A phenylalanine on one of the target's helices lay at the heart of this site, in a largely hydrophobic patch beside a strand that offered backbone hydrogen bonds. The target was an SDR family oxidoreductase from Francisella tularensis, possibly a single domain of it, and the binder was a 79-residue miniprotein. All the structures and binding effects described here were predicted by computer, not measured.

Target sequence: AGKKIIITGLLSNMSSAYGIAKAMHREGAELAFTYVGQFKVRVEKLCAEFNPAAVLPCDVTCDKEIKVLFVELGKVWDGLDAIVHS

Starting binder: QLLMLRIDLSDDDSEEERDARRDELFIFFSPLFFSNPEEAEKLYRFLKSAVRYFAKRRGNPKAARRAERQIDEVFALLQ

Here is the predicted structure of the unmutated complex.
Amino acid sequence: AGKKIIITGLLSNMSSAYGIAKAMHREGAELAFTYVGQFKVRVEKLCAEFNPAAVLPCDVTCDKEIKVLFVELGKVWDGLDAIVHS
Amino acid sequence: QLLMLRIDLSDDDSEEERDARRDELFIFFSPLFFSNPEEAEKLYRFLKSAVRYFAKRRGNPKAARRAERQIDEVFALLQ
């Protein structure tokens, strides 16, 4: 219901993260997704059905990518309601 | 494993709300901290960055500092 949720690590339509994304999307949440380099295309393909507000690179072990991520999210969102990590 | 954490920033400084947030943080970080402490530290930084950035955008720095203190307290207890 208008919630803004970021989902990290979605790599399969068989995952719990996919189920959460599907349920949140059905409830009207806006979703954003992150990927690590080699999984860009896979994540883009998996999340397309959710009409994501953003699909952004973010290696959670890299502080600079984390900062860049939230700068980019700030361009489309004024807040963040939840993090789902997979 | 799937981990989910709510980022709700509220002016509600009640003991009930603080306790609920602390419990959510323990549930979020405890299994990760035991299985992969390096990743737990990175998610800790991720969460703090998210709180700082979006609290500033919503103009609620008091709630942001309160949330950051709770995050720091939980992480310190798990170390």

At the start, the binder's first strand and the loop after it paired with the target's backbone at H85, I83 and D81. Its second helix lay across the phenylalanine, F70, surrounding it with binder residues F46, S49, A50, Y53 and F54.

The first mutant changed R to N at position 58, in the binder's second helix, and scored level with the starting design. Arginine's salt bridge to target D78 gave way to a hydrogen bond with that residue's backbone, so the charge pair seemed dispensable. The starting design remained the best design so far.

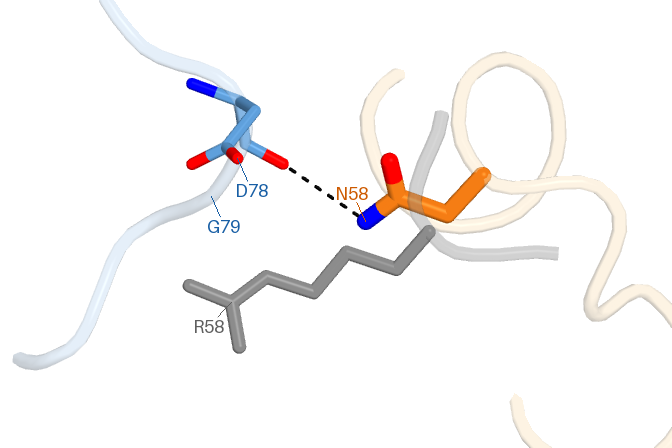
R to N at position 58 near target D78 and G79, with the old side chain gray, the new one orange and target residues blue. Only one of the repeated predictions is pictured each time, with dashes for its possible hydrogen bonds; the discussion ignores those that don't recur across predictions.

With E to D at position 39, in the same helix, predicted affinity was essentially unchanged. The shorter acid still hydrogen-bonded to target H85, and E39 stayed.

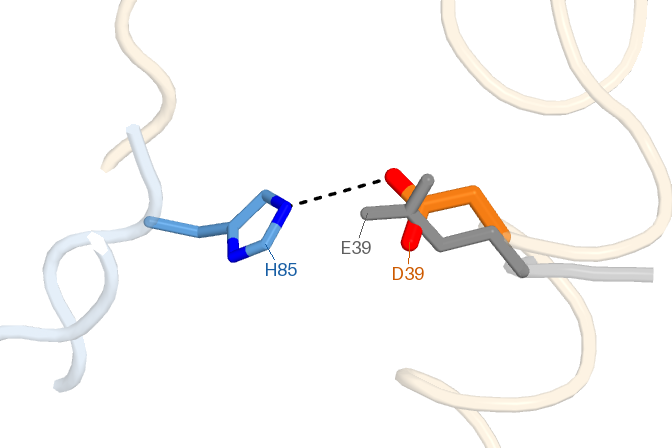
E to D at position 39, with target H85.

Next came L to H at position 3, S to A at 49 and Y to F at 53, which together scored above the start and became the best design so far. On the strand, H3 kept the backbone pairing with target H85, added a hydrogen bond to its backbone and touched S16. A49 and F53 kept their helix contacts, each shedding a hydroxyl beside target F70. That plausibly suited a nonpolar patch, though no substitution was tested alone.

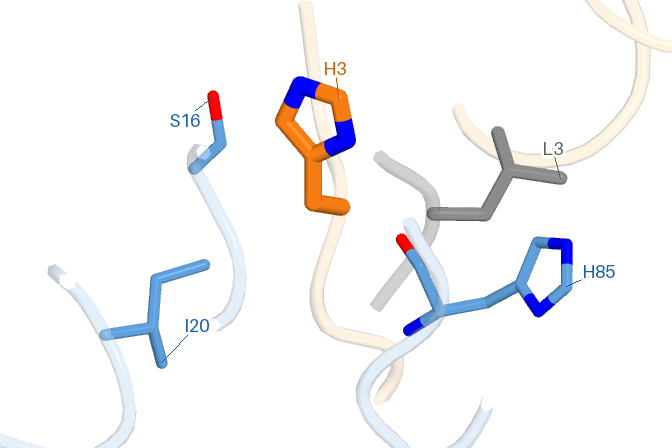
L to H at position 3, with target S16, I20 and H85.

Changing R to K at position 57 gave higher predicted affinity, and the substitution was carried forward. Lysine preserved this helix position's hydrogen bond to the backbone of target G74 and also lay against D78, where a positive charge may have been welcome. Elsewhere, binder R45 gained a hydrogen bond to the target's V60 backbone.

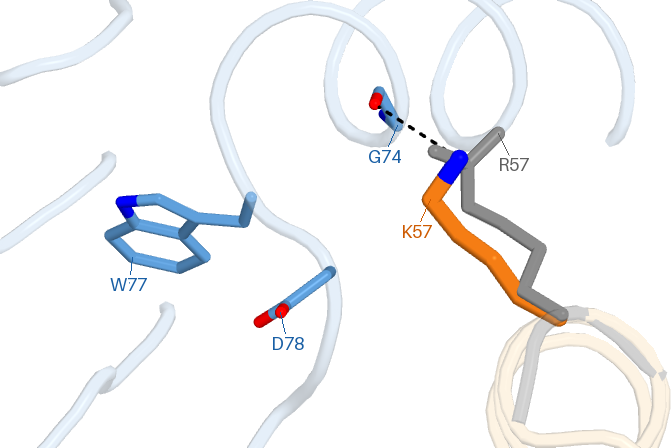
R to K at position 57, with target G74, W77 and D78.

A mutant combining K to R at position 42, F to L at 53 and K to A at 57 scored far below the best design so far. R42 still met target V60 and T61, but L53 reached only F70, losing V71 and G74, while A57 lost the G74 hydrogen bond. Uncovering this end of the target helix was the likely cost.

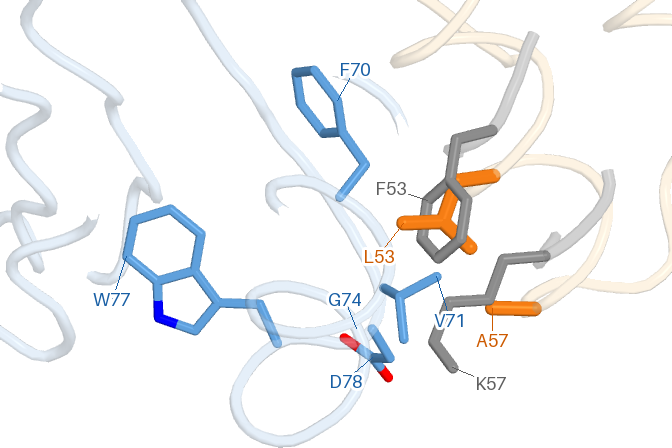
F to L at position 53 and K to A at 57, with target F70, V71, G74, W77 and D78.

Predicted affinity was lower for F to L at position 28 with F to K at 53. Position 28, in the first helix, lost a marginal contact with target H85. K53, like leucine before it, touched F70 alone, suggesting that a broad ring was needed to span V71 and G74 as well.

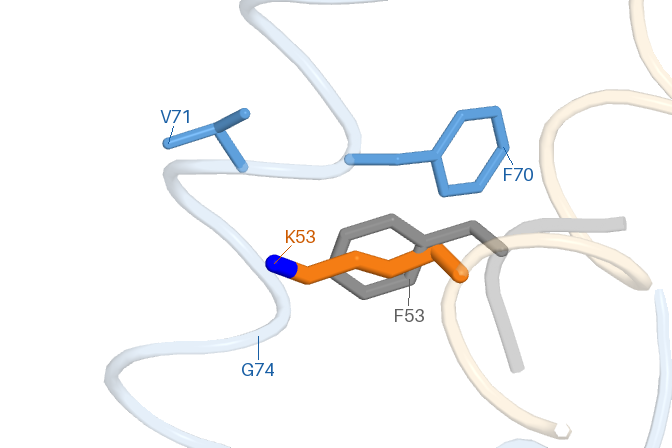
F to K at position 53, with target F70, V71 and G74.

On the binder's strand, M to L at position 4 scored below the best design so far. Methionine had rested against target A82 and V84, whereas leucine met target M24 instead. Its branched shape may have fitted poorly beside the paired strands.

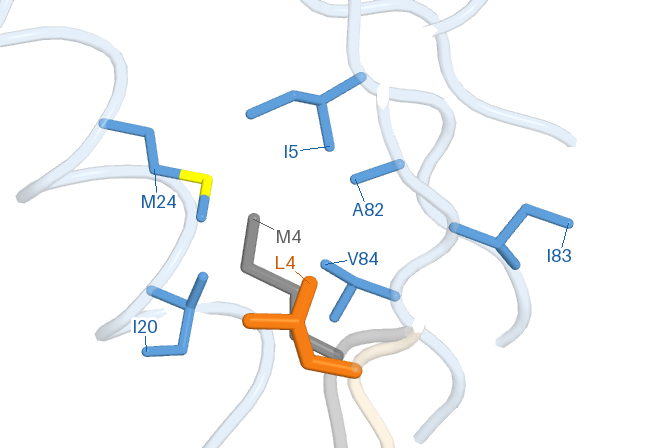
M to L at position 4, with target I5, I20, M24, A82, I83 and V84.

Pairing A to G at position 20 with R to A at 58 made no real difference to predicted affinity, and neither was kept. Position 20, in the first helix, had no lasting target contact either way. R58 by then only grazed target D78 and G79, so alanine had little to lose.

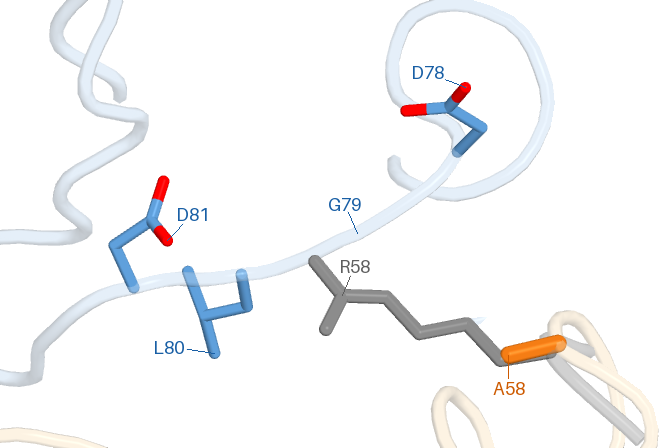
R to A at position 58, with target D78, G79, L80 and D81.

For I to S at position 7 with L to Y at 43, predicted affinity was much lower. Y43 still touched target H85, but the small, polar S7 lost the loop's contacts with L80 and I83 and its backbone bond to D81. The binder shifted, and H3 came unpaired from H85. I7 may have anchored the strand, although the bulkier tyrosine could also have contributed.

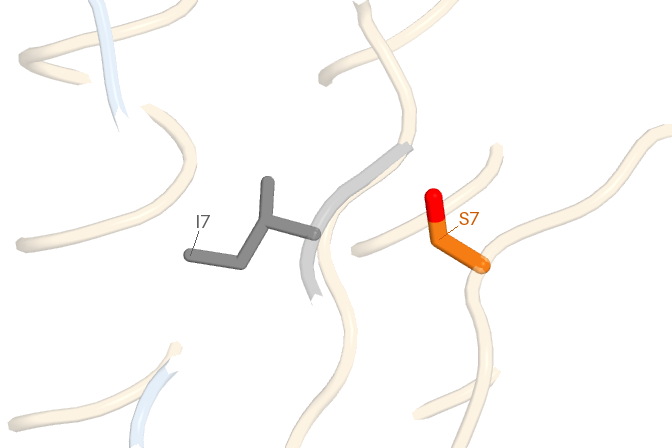
I to S at position 7, with the old binder laid onto the new pose and no target residue close enough to draw.

The strand substitution L to W at position 5 scored below the best design so far. The backbone bond to target I83 survived, but binder H3 lost target S16 and M4 lost A82. Perhaps the large ring disturbed its neighbours.

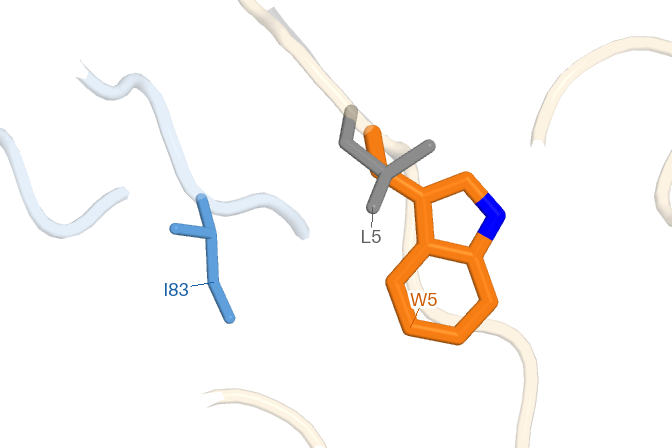
L to W at position 5, with target I83.

A mutant with K to E at position 42 and F to L at 54 scored about even with the best design so far, which stayed in place. E42 met target V60 and T61 despite the reversed charge. L54 retained only G79 from phenylalanine's broad footprint, but binder F53 traded V71 for L73 and G79, possibly compensating.

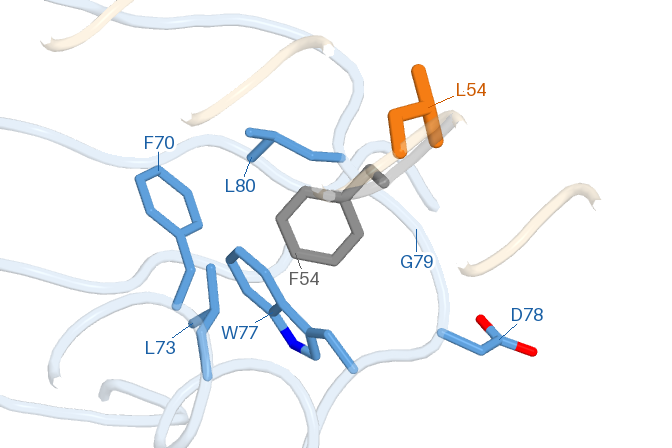
F to L at position 54, with target F70, L73, W77, D78, G79 and L80.

Together, A to L at position 50 and F to D at 53 scored far below the best design so far. Both positions had faced target F70, and the mutant could not be placed on the target with confidence. Crowding by leucine, a charge against a hydrophobic patch, or both could have been responsible.

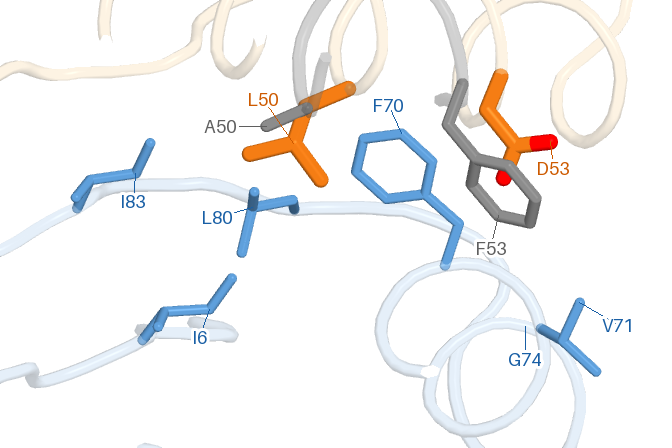
A to L at position 50 and F to D at 53, with target I6, F70, V71, G74, L80 and I83.

Predicted affinity was higher with L to A at position 2 and L to M at 43, making this mutant the best design so far. In the opening loop, L2 had no longer been holding the target, whereas A2 settled against S16 and A17 and hydrogen-bonded to S16 through its backbone. A smaller side chain may have let the chain approach more closely. M43 kept the contact with target H85 and binder F28 joined it, so either substitution could have helped.

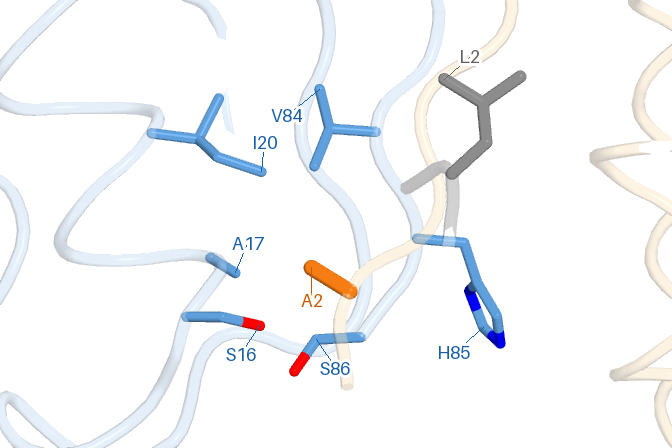
L to A at position 2, with the old binder laid onto the new pose and target S16, A17, I20, V84, H85 and S86.

The combination of M to A at position 4 and K to H at 42 scored above that design and replaced it. A4 only brushed target I83 and V84, H42 kept V60 and T61, and binder I7 gained A82. The contacts did not clearly explain the gain or show which substitution produced it.

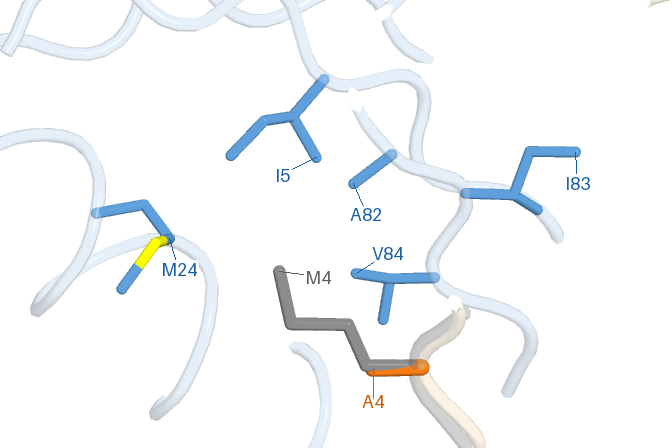
M to A at position 4, with target I5, M24, A82, I83 and V84.

Changing Q to L at position 1 and L to S at 32 left predicted affinity far lower. The first residue lost its faint contacts, and position 32, in the first helix, let go of target H85. The binder shifted and A2 left S16 and A17. Nonpolar support beside H85 may have mattered, though the two effects were not separated.

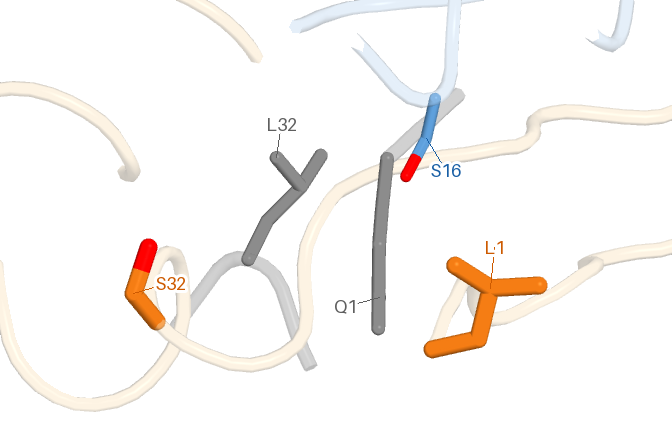
Q to L at position 1 and L to S at 32, with the old binder laid onto the new pose and target S16.

A mutant carrying L to V at both positions 5 and 47 scored below the best design so far. V5 kept the backbone bond to target I83, and V47, in the second helix, touched I83 more than leucine had. These contacts did not account for the drop.

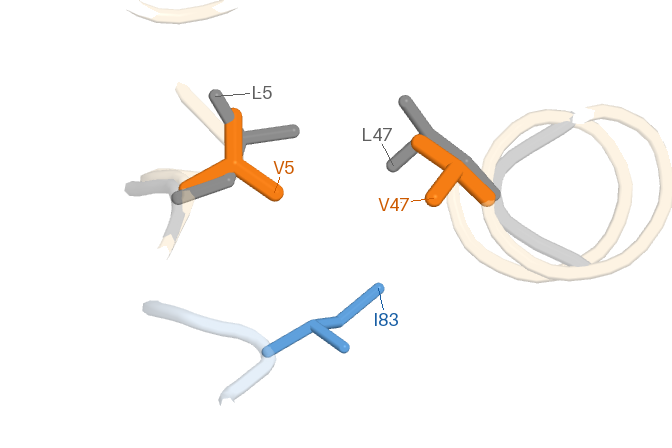
L to V at positions 5 and 47, with target I83.

With A to V at position 2 and I to L at 7, predicted affinity was lower. V2 reached target I20 but lost the backbone bond to S16, consistent with a preference for a small residue there. L7 kept its backbone bond to target D81, though it no longer nestled against that residue. Either change could have been the cause.

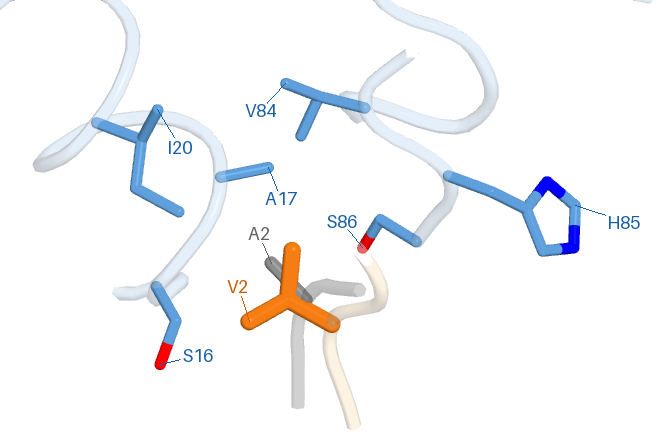
A to V at position 2, with target S16, A17, I20, V84, H85 and S86.

The best design overall was therefore the mutant that introduced A4 and H42, which also carried A2, H3, M43, A49, F53 and K57. It scored far above the start, with a confidently predicted interface.

Final binder: QAHALRIDLSDDDSEEERDARRDELFIFFSPLFFSNPEEAEHMYRFLKAAVRFFAKKRGNPKAARRAERQIDEVFALLQ

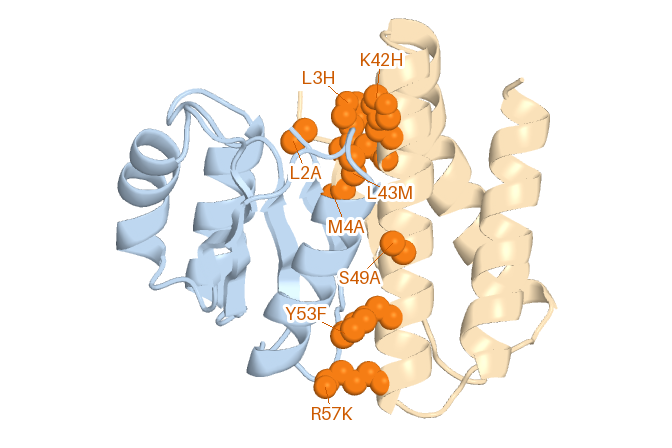
The final complex, with the target pale blue, the binder pale orange and side chains that differ from the start as orange spheres.

The predictions favored a binder that covered target F70 with nonpolar side chains: F46 reaching towards V60, I66 and I83, alanines at 49 and 50, and a ring at 53 spanning V71 and G74. Lysine was preferred to arginine at 57, beside target G74 and D78. They also favored intact backbone pairing through binder H3, L5 and I7, with isoleucine against target L80 and I83, a small residue at 2 beside S16, and hydrophobic support for H85 from positions 28, 32 and 43.

Binder positions 42 and 58 appeared tolerant, 39 accepted either acid, and 54 accepted leucine in one combination. The predictions argued against leucine at 4 and tryptophan at 5 and, on the evidence of combined substitutions, against serine at 7 or 32, extra bulk at 50, and an aliphatic or charged residue at 53.